# Minibinder design against a bacterial YlbF family regulator

Target sequence: MDIIKMAREMGKEIQKSEIYANLNAAKKNNDEDEQLQDLIGQFNLKRIAINNQINDNQKHDEDEMRKLDSELKEIYNKILTNENMAAYNDAKNAMDDLMNQVSTILMHSVNGADPETCPSKQESGCSGSCSSCSGCH

Starting binder: QRFSASEDIRAFLQFLASAARRSGDGSPESLRRLFRQAEVFFRYIFPGEDFEEDFRIAKREFLRQ

Co-folded model of the target and the binder:
């Protein structure tokens, strides 16, 4: 089995995993949470209002900018404490942890380590070797 | 618009880092968690946008990597 075909088979196994099912369920719960979607709409409107103030070359109202910035923070905090958003964050982190483990094994294998025994958890530093890696741009 | 999404992300991450330090929770581990939460949120609300480079640059700047 060539390397690309093996990667396609790994993709199929990912889609069968509980991690993948949990992430999809959490995304659906976010999408269907009307309160959360309203907060996200408010966040986007506030962000646009802040950008419009910055783009105006006329004198800015510094008190209005601070008020807008404070309101954006309050909305963001409400979003992060929403139960569905918190569950989505956890599910996304679990998926990213899985992908990091796969990438770590592949990185060690490219560097000559035994794929069956090399570490699956990266402690740090992978980003520092990125001149030609797909993980570096 | 004149300002890119990357500038918005950088400014917002600077805001989060400053707030964390004022509350006494500005450790590298706590900042990494805050930036991770922000990244997950931005990717959720802006599907199809690629923020990976923007977040990597911001993490390097604030986490002393």
């Amino acid at each position: 089995m060539d390397i690309i075909k093996m990667a396609r088979e790994m993709g199929k196994e990912i889609q069968k995993s509980e991690i993948y099912a949990n992430l999809n369920a959490a995304k659906k719960n976010n999408d269907e949470d009307e309160q959360l979607q309203d907060l996200i709409g408010q966040f986007n409107l506030k962000r646009i209002a802040i950008n419009n103030q910055i783009n105006d070359n006329q004198k800015h109202d510094e008190d209005e900018m601070r008020k807008l910035d404070s309101e954006l923070k309050e909305i963001y905090n409400k979003i992060l404490t929403n139960e569905n958003m918190a569950a989505y964050n956890d599910a996304k982190n679990a998926m990213d942890d899985l992908m990091n483990q796969v990438s770590t094994i592949l990185m060690h294998s490219v560097n000559g380590a035994d794929p069956e025994t090399c570490p699956s958890k990266q402690e740090s530093g992978c980003s520092g070797s990125c001149s030609s890696c797909s993980g570096c741009h | 618009q004149r300002f890119s999404a990357s500038e918005d992300i950088r400014a917002f991450l600077q805001f989060l880092a400053s707030a964390a330090r004022r509350s006494g929770d500005g450790s590298p581990e706590s900042l990494r968690r805050l930036f991770r939460q922000a990244e997950v949120f931005f990717r959720y609300i802006f599907p199809g946008e690629d923020f990976e480079e923007d977040f990597r640059i911001a993490k390097r700047e604030f986490l002393r990597q």

All structures and binding outcomes here are computed predictions, not measurements.

## The Lys73 and Asn93 flanks

Trial 1 made Phe15Gln, Ala19Gln and Arg36Leu in the binder, and predicted binding was about unchanged. In helix 1, position 15 largely let go of target Asp69 and Lys73, while Gln19 gained a hydrogen bond to that lysine. In helix 2, Leu36 lost arginine's hydrogen bond to target Asn93 and salt bridge with Asp96. The starting design remained the baseline.

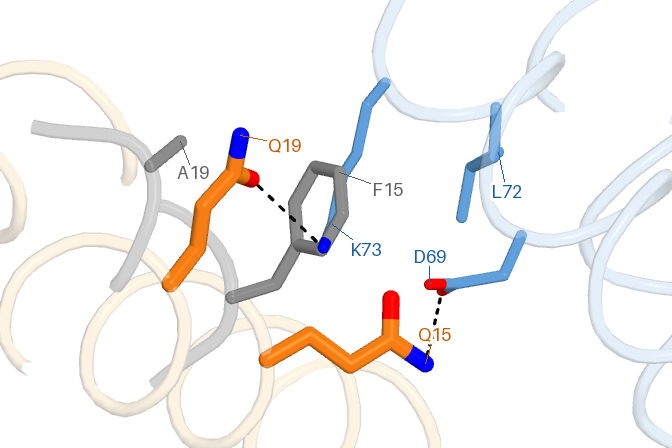
Phe15Gln and Ala19Gln by target Asp69, Leu72 and Lys73, with old side chains gray, new ones orange and target residues blue. Here and below, any dashes link polar atoms that lie close in one sampled model; the text follows the consensus of the predictions, so the two can differ.

Trial 2, with Ser23Arg, Gln37Pro and Val40Asn, came out level in the prediction and was not kept. The pose shifted, Asn40 hydrogen-bonded to target Asn89 and Asn93, and Pro37 rested on Leu80. Arg23 brought its positive charge near target Lys73, possibly offsetting those additions.

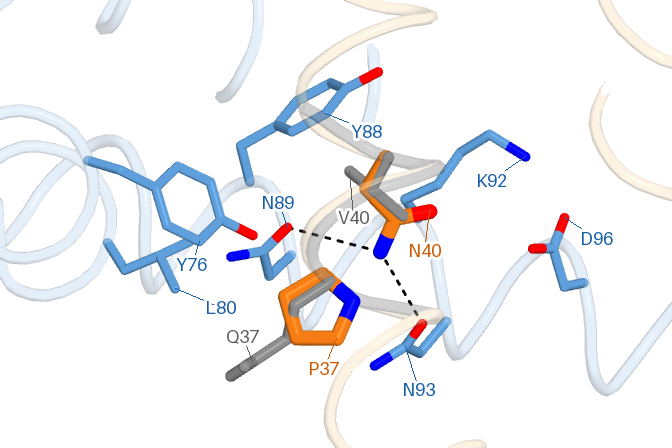
Val40Asn and Gln37Pro with target Leu80, Asn89 and Asn93.

## The hydrophobic patch around Tyr76

Trial 3 combined Arg2Leu, Phe3Tyr and Phe41Tyr, for a large predicted loss. No reliable pose emerged. Binder Phe41 had sat among target Ile40, Phe43, Tyr76, Ile79 and Met85, where a hydroxyl may be costly to bury, though the two loop mutations could also be responsible.

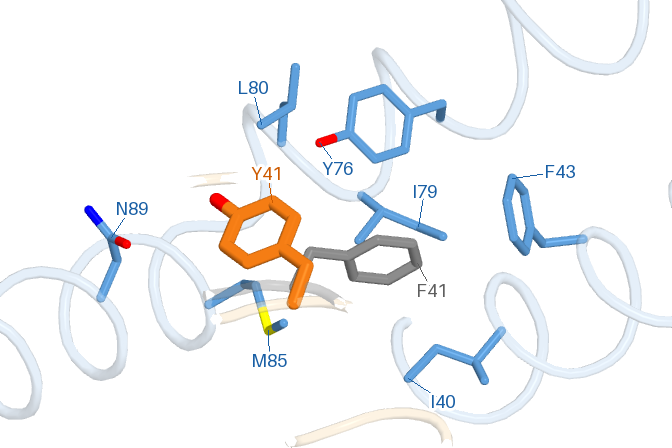
Phe41Tyr with target Ile40, Phe43, Tyr76, Ile79 and Met85.

With Leu16Asn, Ala38Leu and Phe41His, trial 4 fell behind in the prediction. The binder shifted: Asn16 left target Tyr76 and Leu38 packed against it. His41 hydrogen-bonded to that tyrosine but lost target Ile40, Phe43 and Ile79, suggesting that a polar ring suits this patch poorly.

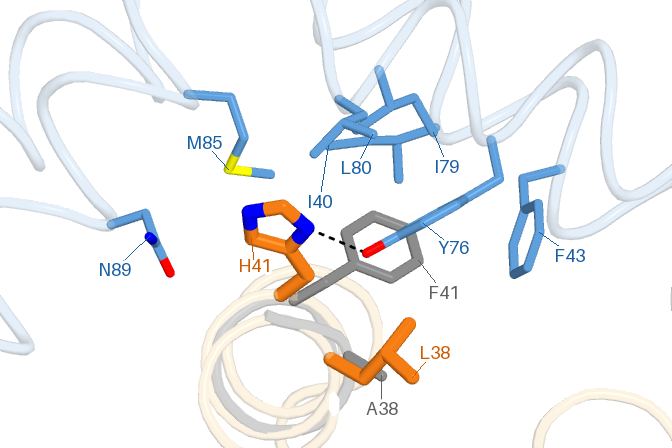
Phe41His and Ala38Leu around target Tyr76, Leu80 and Met85.

Trial 5 tried Gln37Gly, Phe41Leu and Phe42Tyr, with no real change in predicted binding, so the baseline stood. Leu41 reached the same target residues as phenylalanine, Tyr42 stayed on target Phe43, and position 37 remained peripheral. Position 41 seems to need hydrophobicity more than aromaticity.

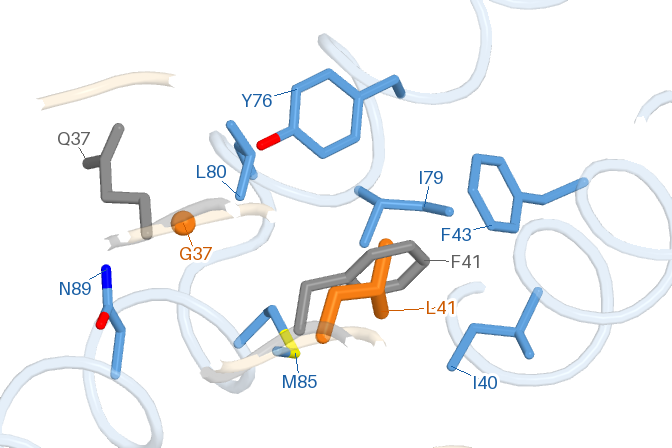
Phe41Leu and Gln37Gly with target Phe43, Tyr76 and Met85.

## The Asp31 edge and the helix 1 face

Predicted binding was weaker in trial 6, which made Phe15Asp, Ala38Tyr and Tyr44Met. Binder Tyr44, in helix 2, had packed against target Asn30, Ile40 and Tyr88 and hydrogen-bonded to Asp31 and Gln37. Without it the binder docked differently, with Met44 on target Leu80, Met85 and Asn89, Asp15 at Asn51, and Tyr38 on Phe43 and Tyr76.

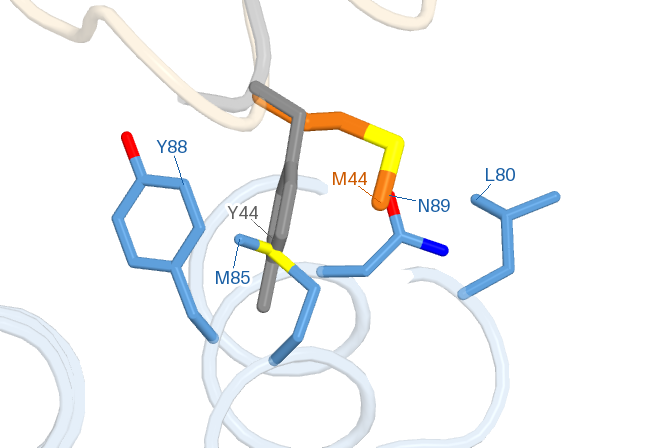
Tyr44Met by target Leu80, Met85, Tyr88 and Asn89, with the old binder laid onto the new pose.

Trial 7 introduced Phe15Arg, Tyr44Val and Glu52Gln and came out far behind in the prediction. No dependable pose was found. Valine cannot supply tyrosine's hydrogen bonds, which is a plausible cause, though Arg15 might also repel target Lys73. Binder Glu52, in helix 3, had made no steady contact.

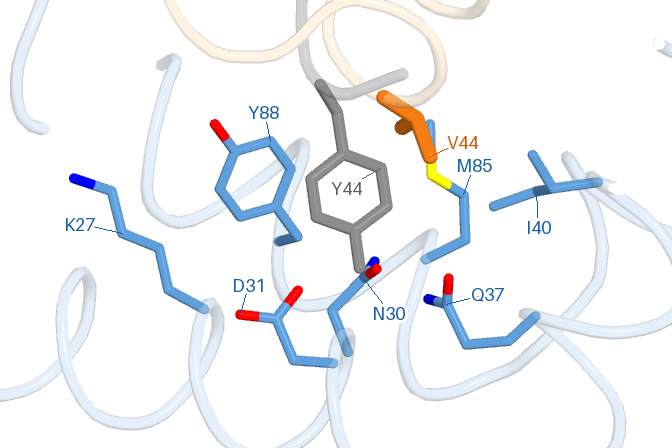
Tyr44Val with target Asn30, Asp31, Gln37 and Tyr88.

Phe15Met, Leu16Gln and Ala38Leu gave a predicted loss in trial 8. Met15 held target Asp69 but not Lys73. Gln16 hydrogen-bonded to target Tyr76 and Leu38 pressed against it, while binder Phe41 lost its contact there. A bulkier residue 38 may disturb the packing around that ring.

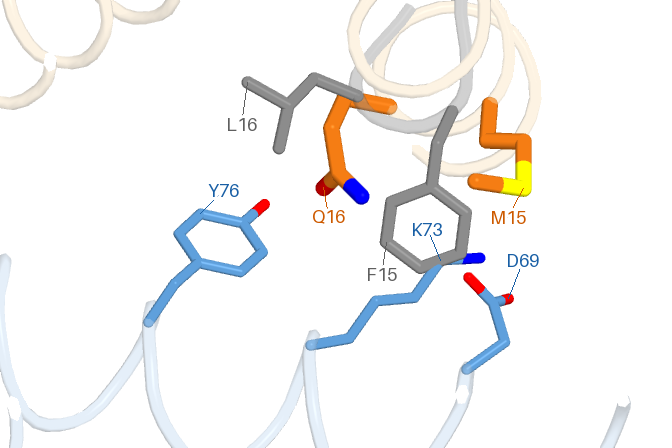
Phe15Met and Leu16Gln by target Asp69, Lys73 and Tyr76.

## The Asn89 to Asp97 stretch and its neighbours

Trial 9 made Arg2Pro, Asp8Glu and Val40Asn, and came out ahead in the prediction. Asn40 traded valine's packing on target Tyr88 and Asn89 for hydrogen bonds to Asn89 and Asn93, staying against Lys92, and binder Arg36 reached target Asp97. Glu8 merely packed on target Arg47, losing the salt bridge and the bond to Asn51, while Pro2 made no steady contact. An amide suits the polar surface facing position 40, but Val40Asn also featured in the level trial 2, so it cannot take sole credit. All three mutations entered the baseline.

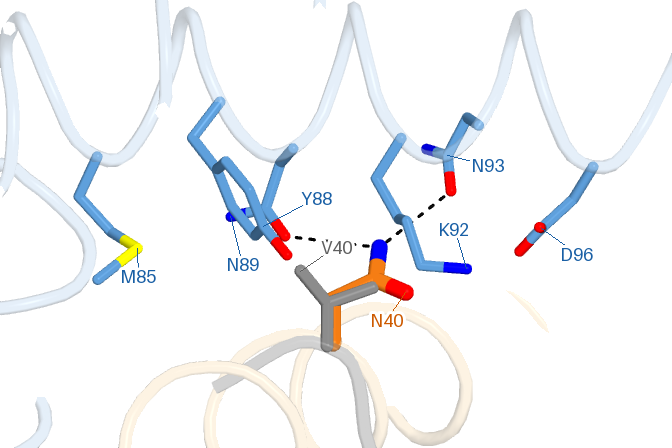
Val40Asn among target Asn89, Lys92 and Asn93.

Trial 10, carrying Glu8Lys, Phe15Leu and Ala38Tyr, weakened predicted binding. Lys8 lost touch with target Arg47, as like charges might. In a shifted pose, Leu15 and Tyr38 both lay on target Tyr76, and binder Phe12 came off it.

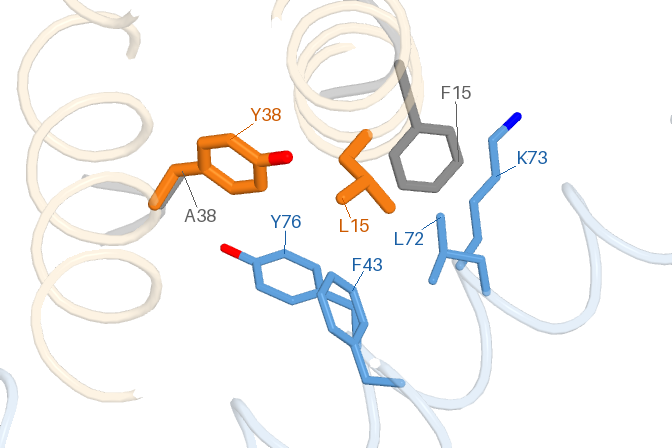
Phe15Leu and Ala38Tyr by target Phe43, Lys73 and Tyr76.

Gln1Ser, Arg36Tyr and Tyr44Glu produced a large predicted loss in trial 11. The complex could not be modelled with confidence. Tyr36 cannot form arginine's salt bridge, and Glu44 would put a negative charge near target Asp31 in place of an aromatic ring; either could matter.

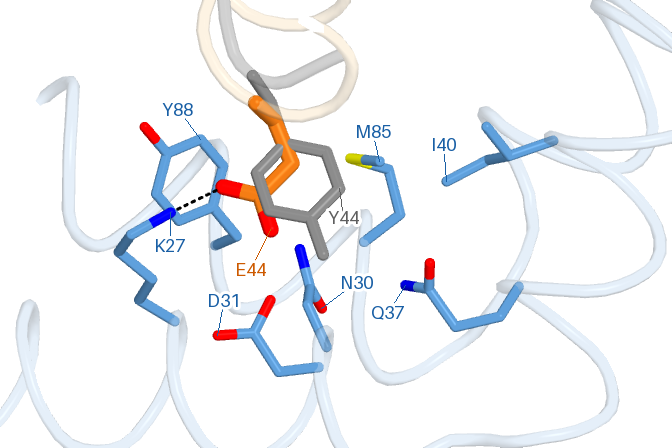
Tyr44Glu with target Asn30, Asp31, Gln37 and Tyr88.

In trial 12, Phe15Leu, Arg36Lys and Gln37Thr strengthened predicted binding. Lys36 hydrogen-bonded to target Asn93 and paired with Asp96 instead of Asp97. Thr37 settled on target Leu80, Leu15 lay on Asp69, and binder Ala19 packed against Lys73. The smaller side chains may fit more closely, though no mutation was tested alone. This became the baseline.

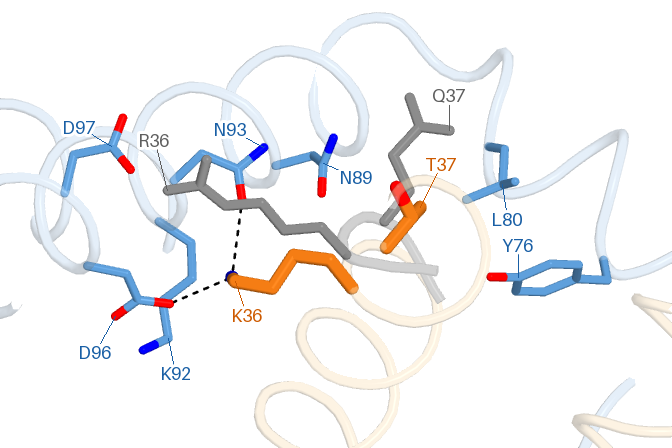
Arg36Lys and Gln37Thr with target Leu80, Asn93, Asp96 and Asp97.

Trial 13 made Phe12Trp, Leu15Glu and Tyr44Val, and predicted binding was much weaker. Trp12 kept phenylalanine's contacts with target Phe43, Leu72 and Tyr76, and Glu15 formed a salt bridge with Lys73. Val44, however, touched only target Met85 and Tyr88, without the hydrogen bonds to Asp31 and Gln37. Every replacement of binder Tyr44 accompanied a loss, making it the likeliest cause.

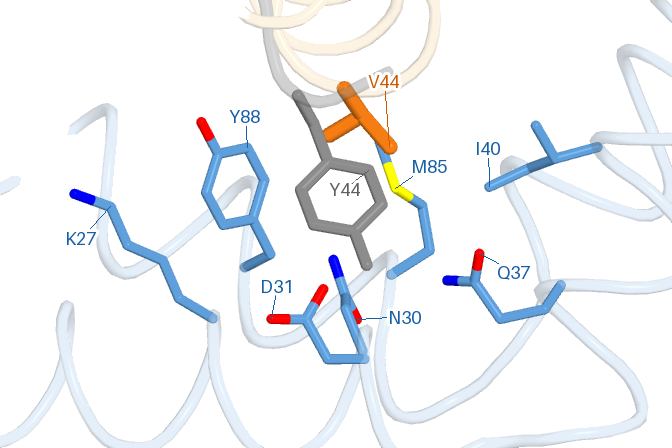
Tyr44Val with target Asp31, Gln37, Met85 and Tyr88.

Trial 14 brought together Phe3Tyr, Lys36Leu and Ala38Glu and fell far behind in the prediction. Leu36 gave up target Asn93 and Asp96, Glu38 lost alanine's backbone hydrogen bond to Tyr76, and Tyr3 made no steady contact. Leu36 had been tolerated in trial 1, so suspicion falls more on Glu38, a charge beside the hydrophobic patch. Phe3Tyr, also present in trial 3, is not cleared.

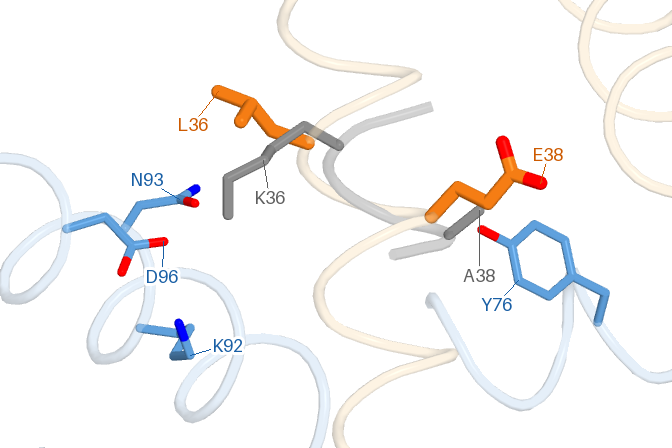
Lys36Leu and Ala38Glu with target Tyr76, Asn93 and Asp96.

## The Phe43 side and the Leu80 rim

Gln1Pro, Ser4Pro and Ile45Leu yielded a predicted gain in trial 15 and were carried forward. Pro1 packed on target Asn44, Pro2 now met Ile48, and Pro4 grazed Arg47. Leu45 kept isoleucine's contacts with target Ile40 and Phe43, while binder Arg43 reached target Lys92. The prolines may stiffen the N-terminal loop against the target, but their effect cannot be separated from that of Leu45.

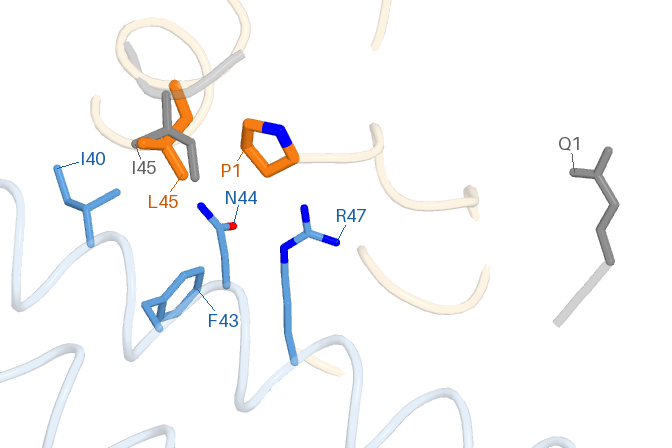
Ile45Leu and Gln1Pro with target Ile40, Phe43, Asn44 and Arg47.

Trial 16 tested Ala5Ser, Phe42Tyr and Arg64Ala, which left predicted binding about the same and were not adopted. Tyr42 restored a contact with target Phe43 that had lapsed in trial 15, and binder Arg43 left target Lys92. Positions 5 and 64 stayed off the interface.

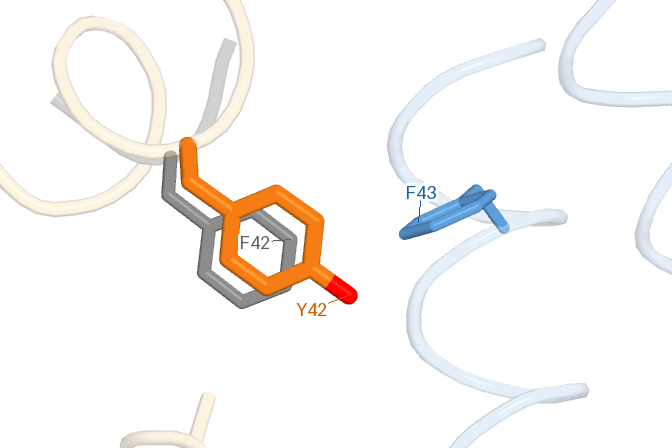
Phe42Tyr beside target Phe43.

Trial 17, with Leu16Glu, Ala19His and Glu29Ile, came out far behind in the prediction. The pose shifted, taking positions 16 and 19 from target Tyr76 and Lys73 toward Leu80, and the hydrogen bonds from binder Lys36 and Ala38 were lost. Ile29 made no steady contact. As with Asn16 and Gln16, a polar side chain probably substituted poorly for leucine against target Tyr76.

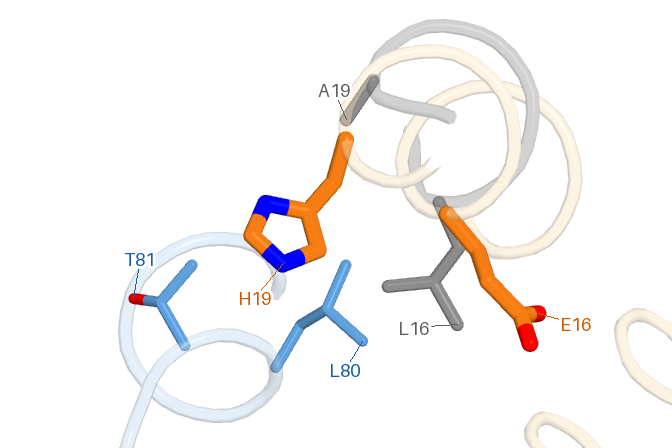
Ala19His and Leu16Glu by target Leu80 and Thr81, with the old binder laid onto the new pose.

## The complex as a whole

The best design came from trial 15 and held the mutations of trials 9, 12 and 15. Its predicted binding was much stronger than the starting design's, with a confidently modelled interface.

Final binder: PPFPASEEIRAFLQLLASAARRSGDGSPESLRRLFKTAENFFRYLFPGEDFEEDFRIAKREFLRQ

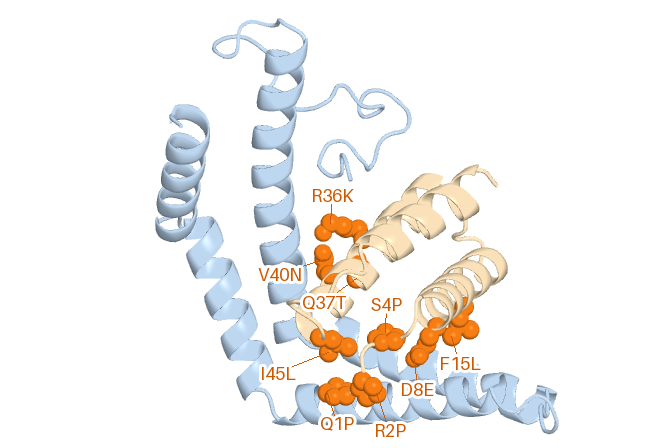
The final complex, with the target pale blue, the binder pale orange and side chains that differ from the start as orange spheres.

## What the target wants

The predictions favor hydrophobic side chains over target Ile40, Phe43, Leu72, Tyr76, Ile79 and Met85, supplied by binder Phe12, Leu16, Phe41 and Leu45, with leucine also tolerated at 41. They favor a small alanine at binder position 38 and tyrosine at 44, which both packs and hydrogen-bonds to target Asp31 and Gln37.

Around that core, the favored design had binder Asn40 facing target Asn89 and Asn93, Lys36 facing Asp96 and Glu8 facing Arg47. Binder Leu15, Thr37 and the N-terminal prolines added packing at the edges.

The changes to avoid in the binder are replacing Tyr44, enlarging Ala38, putting polar residues at 16 or 41, and perhaps placing a positive charge at 8. Each appeared only in trials with predicted losses, but always alongside other mutations, so these remain inferences.